The target is the bacterial small ribosomal subunit protein bS18.

Target sequence: MGRRKSCEFCAKGLDGVDYKDLKTLKKYITDRGKVLPRRITGNCAKHQRDITKAIKRARNMALLPFKID

Starting nanobody, numbered sequentially along the chain: QVQLVESGGGLVQAGGSLRLSCGASGTLSDLIDMGWYRQASGKQRELVASIYSYGATDYADSVKGRFTISRDNAKNTVYLQMNSLKPEDTAVYYCKASLYRDDDAYDYWGQGTQVTVSS

A model of the two together, with the target as the first chain:
């Protein structure tokens, strides 16, 4: 039996995603800095947008790397 | 293709320690995470520990405080330090790597290494 992914933010009742919470954000990027799409993360549409926005903000603050192509 | 090779399994007395190693060969570009799963006889395979590409970790509740996952990026190797081992930790331990390729996640598994904890 495989494991299903679900939105961890909905499960925790969180309104949004803190761009300074790097431990959490780092789960949603690859080693080349690519942001993982919703179908891989299992997050709901709202929190997936929040994650993407938080990652982009953290990149601009030099807290996370930009993607490498 | 990615190939994963586990080592470090064996027989150990309860309270003892083991360190599992998983070496990866091949192309690991766009790594999502690497981790350890285990399957005891007659049971489903379960997550033990996972380490994400930038170092975040997740652990099963049953191993928190006893097991530590770590990664040596230079050698593409993931380790599982298992302390305070219990007979219920007896299982085949599998290494897994997940890569993001072609807009999808691809999982690669090792062949497994047996860990047996005797009382």
């Amino acid at each position: 039996m495989g494991r299903r992914k679900s939105c961890e933010f909905c499960a925790k009742g969180l309104d949004g995603v803190d761009y300074k919470d790097l431990k959490t954000l780092k789960k949603y990027i690859t080693d080349r800095g690519k942001v993982l799409p919703r179908r891989i993360t299992g997050n709901c549409a709202k929190h997936q947008r929040d994650i993407t926005k938080a990652i982009k903000r953290a990149r601009n603050m030099a807290l996370l790397p930009f993607k490498i192509d | 293709q990615v190939q994963l090779v586990e080592s470090g399994g064996g027989l150990v007395q309860a309270g003892g320690s083991l360190r599992l190693s998983c070496g990866a060969s091949g192309t690991l570009s766009d790594l999502i995470d690497m981790g350890w799963y285990r399957q005891a006889s007659g049971k489903q395979r379960e997550l033990v520990a996972s380490i994400y590409s930038y170092g975040a970790t997740d652990y099963a509740d049953s191993v928190k405080g006893r097991f530590t996952i770590s990664r040596d990026n230079a050698k593409n190797t993931v380790y599982l330090q298992m302390n305070s081992l219990k007979p219920e930790d007896t299982a085949v331990y599998y290494c897994k790597a997940s890569l993001y390729r072609d807009d999808d996640a691809y999982d690669y598994w090792g062949q497994g290494t047996q860990v047996t904890v005797s009382s």

All structures and binding outcomes here are computed predictions, not measurements.

## Mutant 1: D30S + Y54R

The binder's D30, in CDR1, forms a salt bridge with target K34 but lies near the like-charged target D31. Y54, in CDR2, rests against target K26, I29, D31 and P65.

Modelled with the target, this variant is seemingly a far weaker binder, and the starting design remains the parent sequence. No reliable pose emerges. Arginine may be repelled by target K26, but the mutations cannot be judged separately.

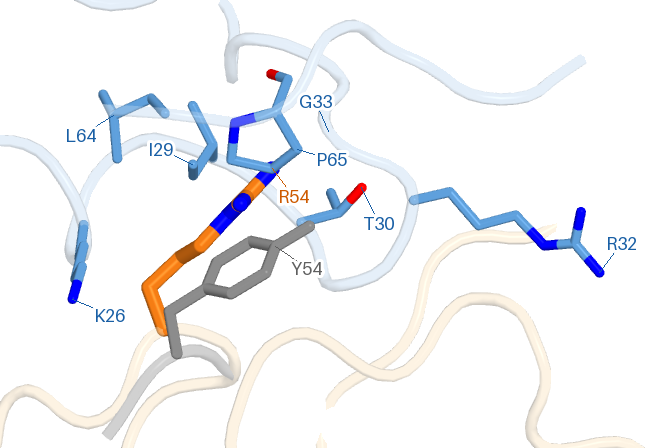
Y54R overlaid on the parent's pose, with the old side chain gray, the new one orange, and target residues including K26, I29 and P65 blue. Throughout, dashed lines are the polar contacts of just the one model drawn; the text goes by what most predictions agree on, which may be fewer bonds.

## Mutant 2: Y54G

This removes the same ring from the target's K26, I29 and P65 patch. The predicted change in binding is negligible, so the parent stays.

G54 only grazes target K26, and binder S53 loses its hydrogen bond to target I29, while binder A56 gains contact with target K27. The ring appears dispensable despite its contacts.

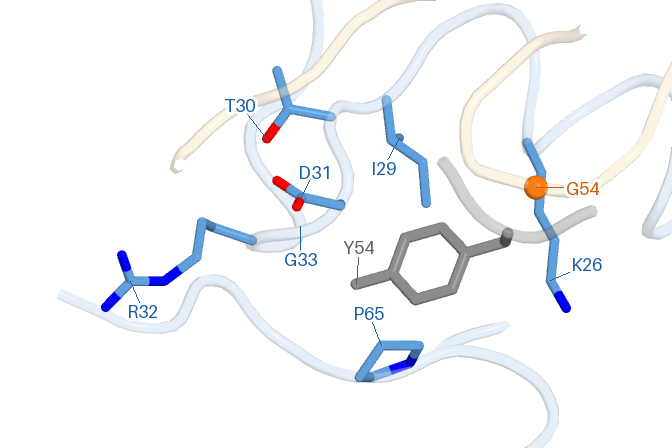
Y54G beside target K26, I29, D31 and P65.

## Mutant 3: D103S

D103, in the binder's CDR3, hydrogen-bonds to target R39 through its own backbone. Honestly, this mutant looks like a wash in the prediction, and it is not kept. Serine makes the same bond, as expected when the side chain is not involved.

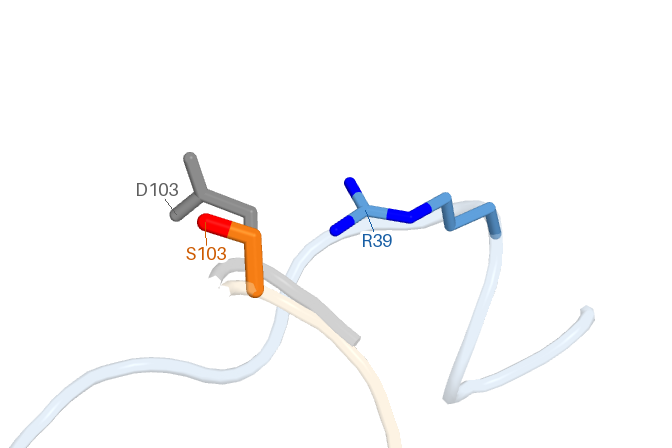
D103S beside target R39.

## Mutant 4: S29Y + I32F + A105Q

Binder S29, I32 and A105 touch target R32, L36 and I40, respectively. The modelled variant seems to bind far more weakly and is discarded.

It cannot be placed with confidence. Each side chain grows, so crowding is plausible, though no single mutation can be blamed.

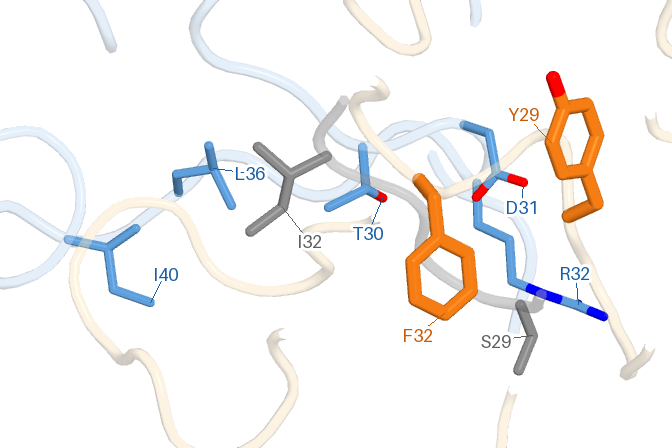
I32F and S29Y overlaid on the parent's pose, near target R32, L36 and I40.

## Mutant 5: Y54W + K96N + D104R

Binder Y54 covers the patch around target I29. In CDR3, K96 sits near the like-charged target R3, and D104 brushes target R39 and I40. Computed binding shows no real change, and the parent stands.

W54 covers much the same patch, N96 hydrogen-bonds to target R3, and R104 remains peripheral. Binder D107 and W109 also reach R3, while binder D30 loses packing against target K34. New contacts need not bring a net gain.

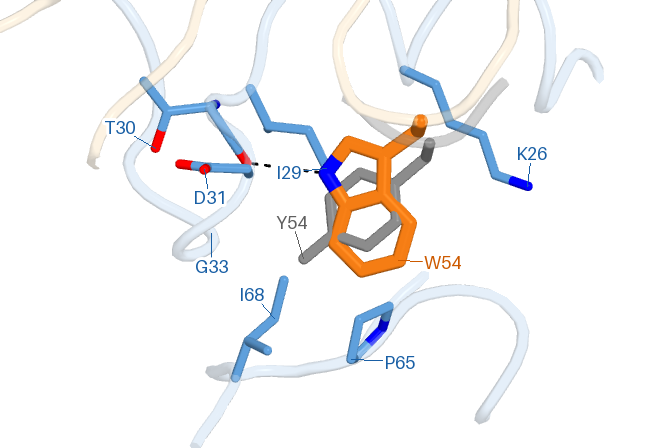
Y54W beside target K26, I29, T30 and P65.

## Mutant 6: L31N + Y54E

L31, in CDR1, holds target D31 through packing and backbone hydrogen bonds, and binder Y54 bonds to that residue's backbone. In the prediction, this mutant looks like a large step backward, and it is dropped.

There is no dependable structure to inspect. Losing leucine's packing or placing an acid near target D31 could be responsible.

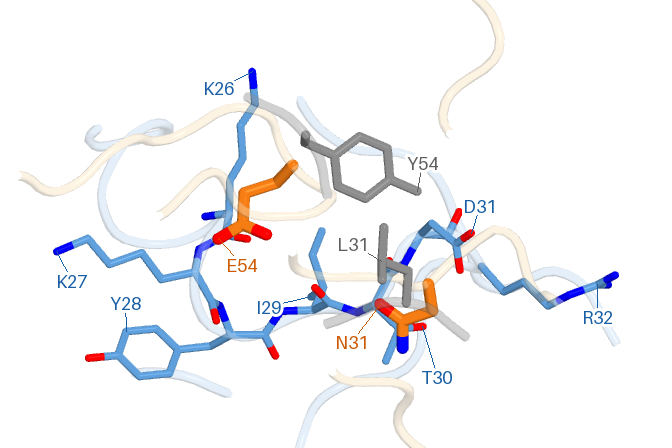
Y54E and L31N overlaid on the parent's pose, near target K26, I29 and D31.

## Mutant 7: D33G

D33, in CDR1, has no consistent contact with the target. In the modelled complex, the variant is seemingly a stronger binder, and it becomes the parent sequence.

G33 hardly reaches target M1, but binder S50 and Y52 now lie against M1, and Y52 hydrogen-bonds to target R4. Binder S53 loses its bond to target I29. Removing the carboxylate probably lets the target's N-terminus settle against the binder.

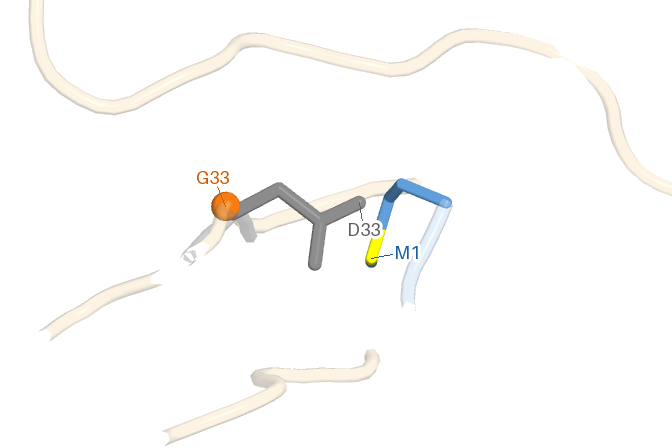
D33G beside target M1.

## Mutant 8: G33A

A methyl group is added where binder G33 skims target M1. The predicted effect on binding is essentially none, and glycine stays.

A33 rests against M1, but binder Y52 loses its packing there and K96 its hydrogen bond. Since both small residues serve, the earlier gain likely reflects removing aspartate more than any special property of glycine.

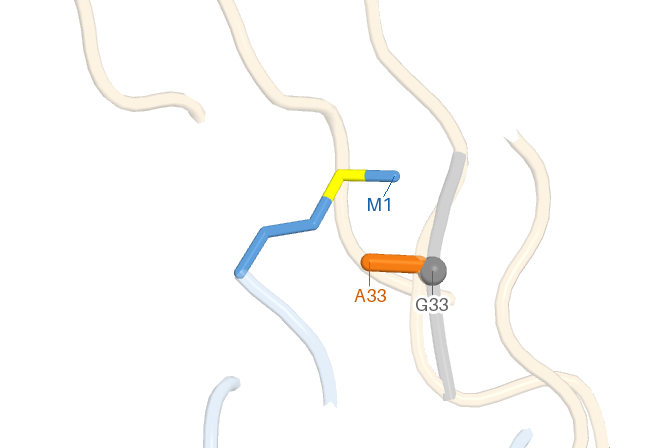
G33A beside target M1.

## Mutant 9: S53M

S53, in CDR2, touches target D31 and hydrogen-bonds to its backbone. This mutant looks like a step backward in the model, so serine is retained.

Methionine keeps the contact but loses the bond, suggesting that a small hydroxyl suits this stretch of target backbone better than hydrophobic bulk.

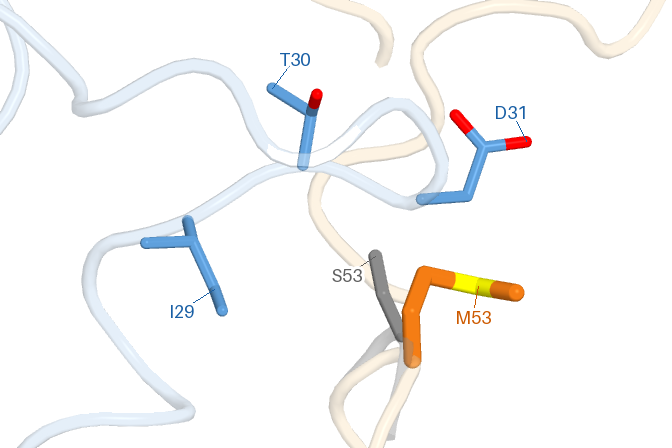
S53M beside target I29, T30 and D31.

## Mutant 10: L28G + M34L

In CDR1, L28 makes only glancing contact with target D31, as M34 does with target M1. As modelled, the variant seems no different as a binder and is not adopted.

Both replacements stay marginal, which may explain the tolerance, although binder S50 loses packing against target M1 and K96 loses its bond there.

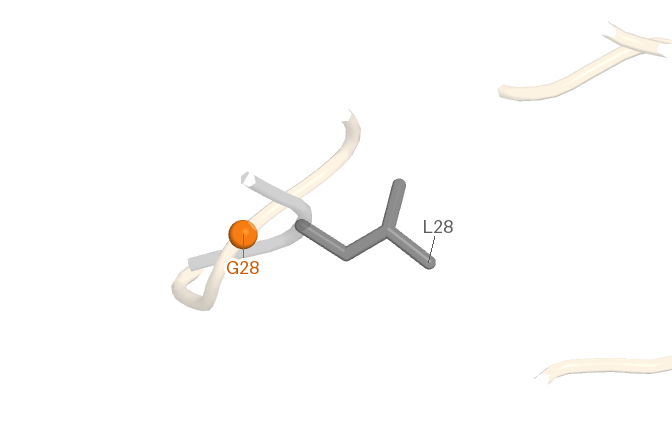
L28G, with no target residue close enough to draw.

## Mutant 11: Y54L + A56S

Binder Y54 contacts target K26, I29, D31 and P65, while binder A56 touches K23 in a target helix. Predicted binding increases, and both mutations enter the parent sequence.

L54 keeps target K26, I29 and P65 but releases D31, against which binder L31 also stops packing. S56 hydrogen-bonds to the backbone of target K23, and binder S53 regains its bond to target I29. These bonds may explain the gain, but neither mutation is tested alone.

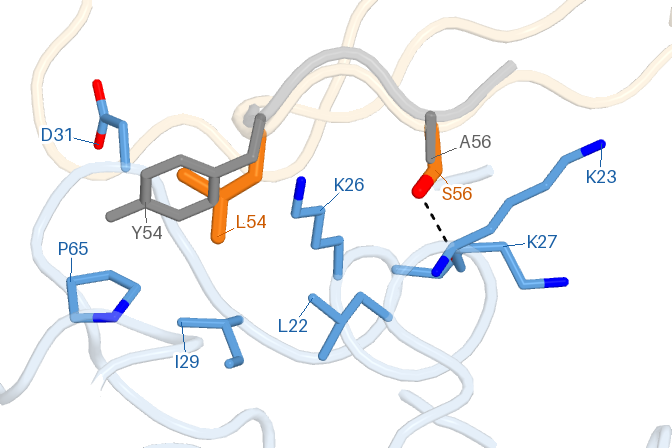
Y54L and A56S beside target K23, K26, I29 and P65.

## Mutant 12: D103T

In this parent, binder D103 has both a backbone hydrogen bond and a salt bridge to target R39. The computed result looks like a wash, and aspartate stays.

Threonine keeps the backbone bond and replaces the salt bridge with a hydrogen bond, apparently an even trade.

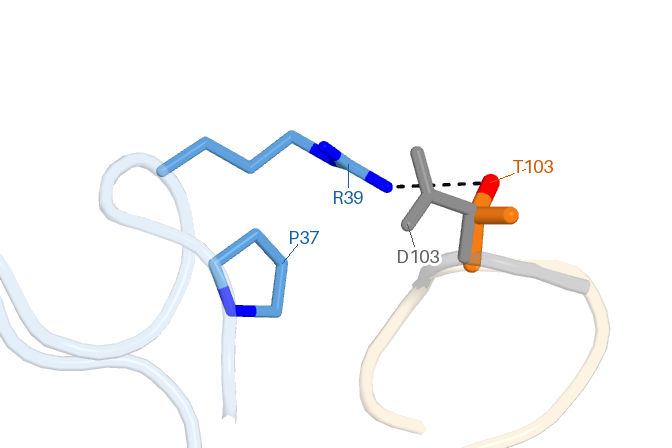
D103T beside target P37 and R39.

## Mutant 13: Y52G

Y52, in CDR2, lies against target M1 and K27 and hydrogen-bonds to target R4. The modelled variant appears to be a much weaker binder and is rejected.

No trustworthy pose is found. Glycine presumably leaves a gap where the ring bridges the target's N-terminus and helix.

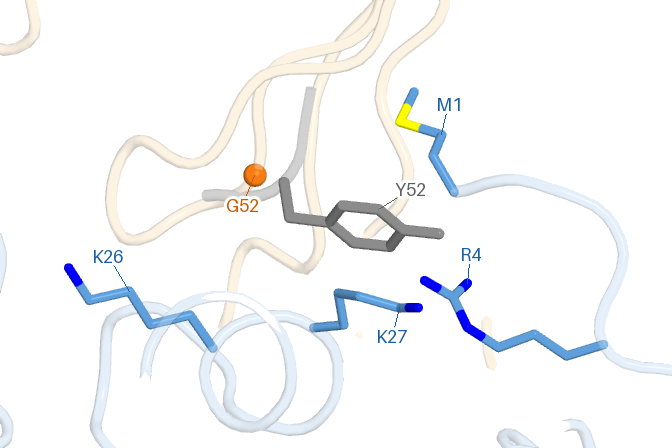
Y52G beside target M1, R4 and K27.

## Mutant 14: Y52L

Leucine now replaces the same binder tyrosine facing target M1, R4 and K27. The predicted change is a large decrease in binding, so Y52 remains.

The pose is again uncertain. Hydrophobicity alone seems insufficient: the site probably needs the flat ring, the hydroxyl or both.

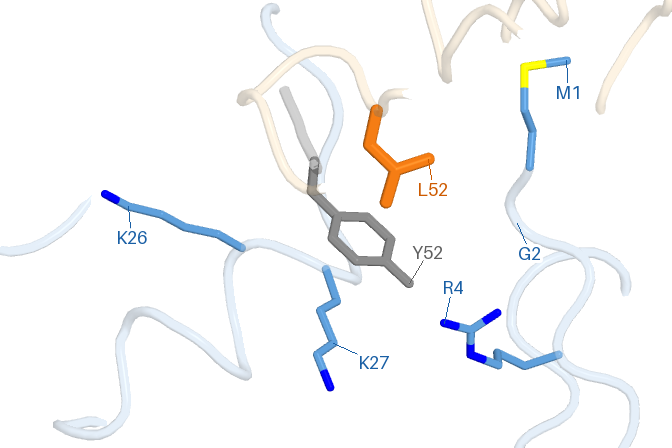
Y52L beside target M1, G2, R4 and K27.

## Mutant 15: D30G

Binder D30 hydrogen-bonds to target T30, touches R32 and pairs with K34, while sitting near the acidic D31 of the same target loop. Honestly, this mutant looks like an improvement in the prediction, and it becomes the parent sequence.

G30 keeps only its backbone bond to target D31. Binder L31 regains its packing there, while binder D103 loses its salt bridge to target R39. Reduced repulsion or added backbone freedom may outweigh the lost contacts. Losing this aspartate is thus unlikely to explain mutant 1 by itself.

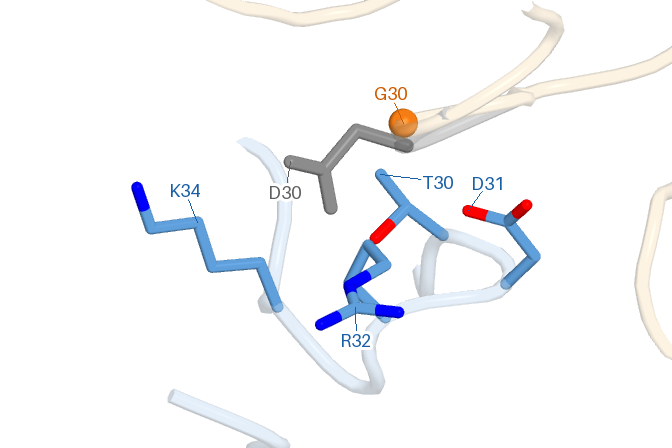
D30G beside target T30, D31, R32 and K34.

## Mutant 16: S29R + Y100E + D104Y

Binder S29 grazes target D31 and R32. In CDR3, Y100 lies across target T30, K34, L36, P37 and I40, and D104 forms a salt bridge with target R3. Modelled in complex, this variant is seemingly a stronger binder, and all three mutations are kept.

E100 retains most of the packing and forms a salt bridge with target K34, as binder D103 now does too. Y104 touches and hydrogen-bonds to target R39, while R29 leans on target R32 despite their like charges. Better pairing with K34 and R39 is a plausible cause, but the individual contributions are unknown.

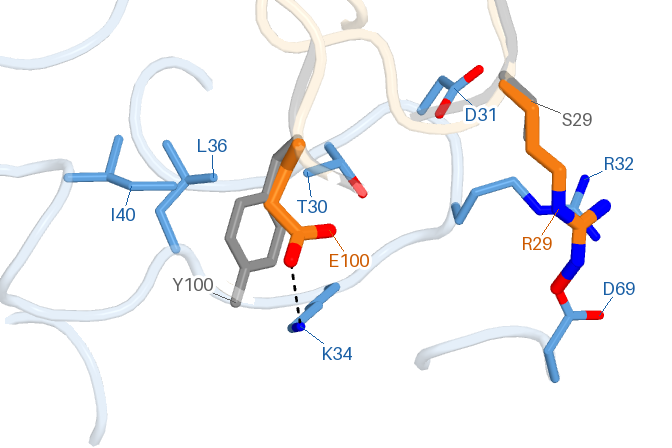
Y100E and S29R beside target R32, K34, L36 and I40.

## What the predictions favor

The best design is mutant 16, carrying S29R + D30G + D33G + Y54L + A56S + Y100E + D104Y. It is predicted to bind far better than the start, with a confidently modelled interface.

Final sequence: QVQLVESGGGLVQAGGSLRLSCGASGTLRGLIGMGWYRQASGKQRELVASIYSLGSTDYADSVKGRFTISRDNAKNTVYLQMNSLKPEDTAVYYCKASLERDDYAYDYWGQGTQVTVSS

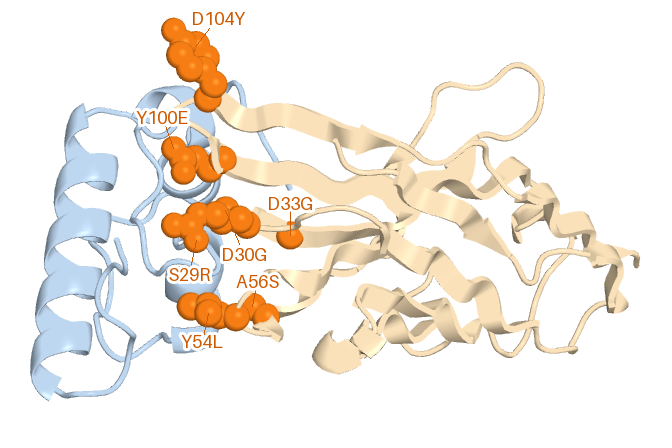
The final complex, with the target pale blue, the binder pale orange and side chains that differ from the start as orange spheres.

In CDR2, the predictions favor tyrosine at 52, facing target M1, R4 and K27, and serine at 53, bonding to target backbone. Binder position 54 accepts neutral residues of varied size, with leucine favored alongside serine at 56. Binder D58 pairs with target K27 but is untested.

CDR1 holds target D31 through the backbone of binder positions 30 and 31, and does better with glycine at 30 and glycine or alanine at 33. In CDR3, glutamate at 100 facing target K34 and tyrosine at 104 facing target R39 are favored as a set with binder R29.

The predictions argue against aspartate at binder positions 30 and 33, even on this basic target, and against shrinking Y52 or placing methionine at 53. Less certainly, since these mutations come in groups, they disfavor a charge at 54, asparagine at 31, and enlarging 29, 32 and 105 together.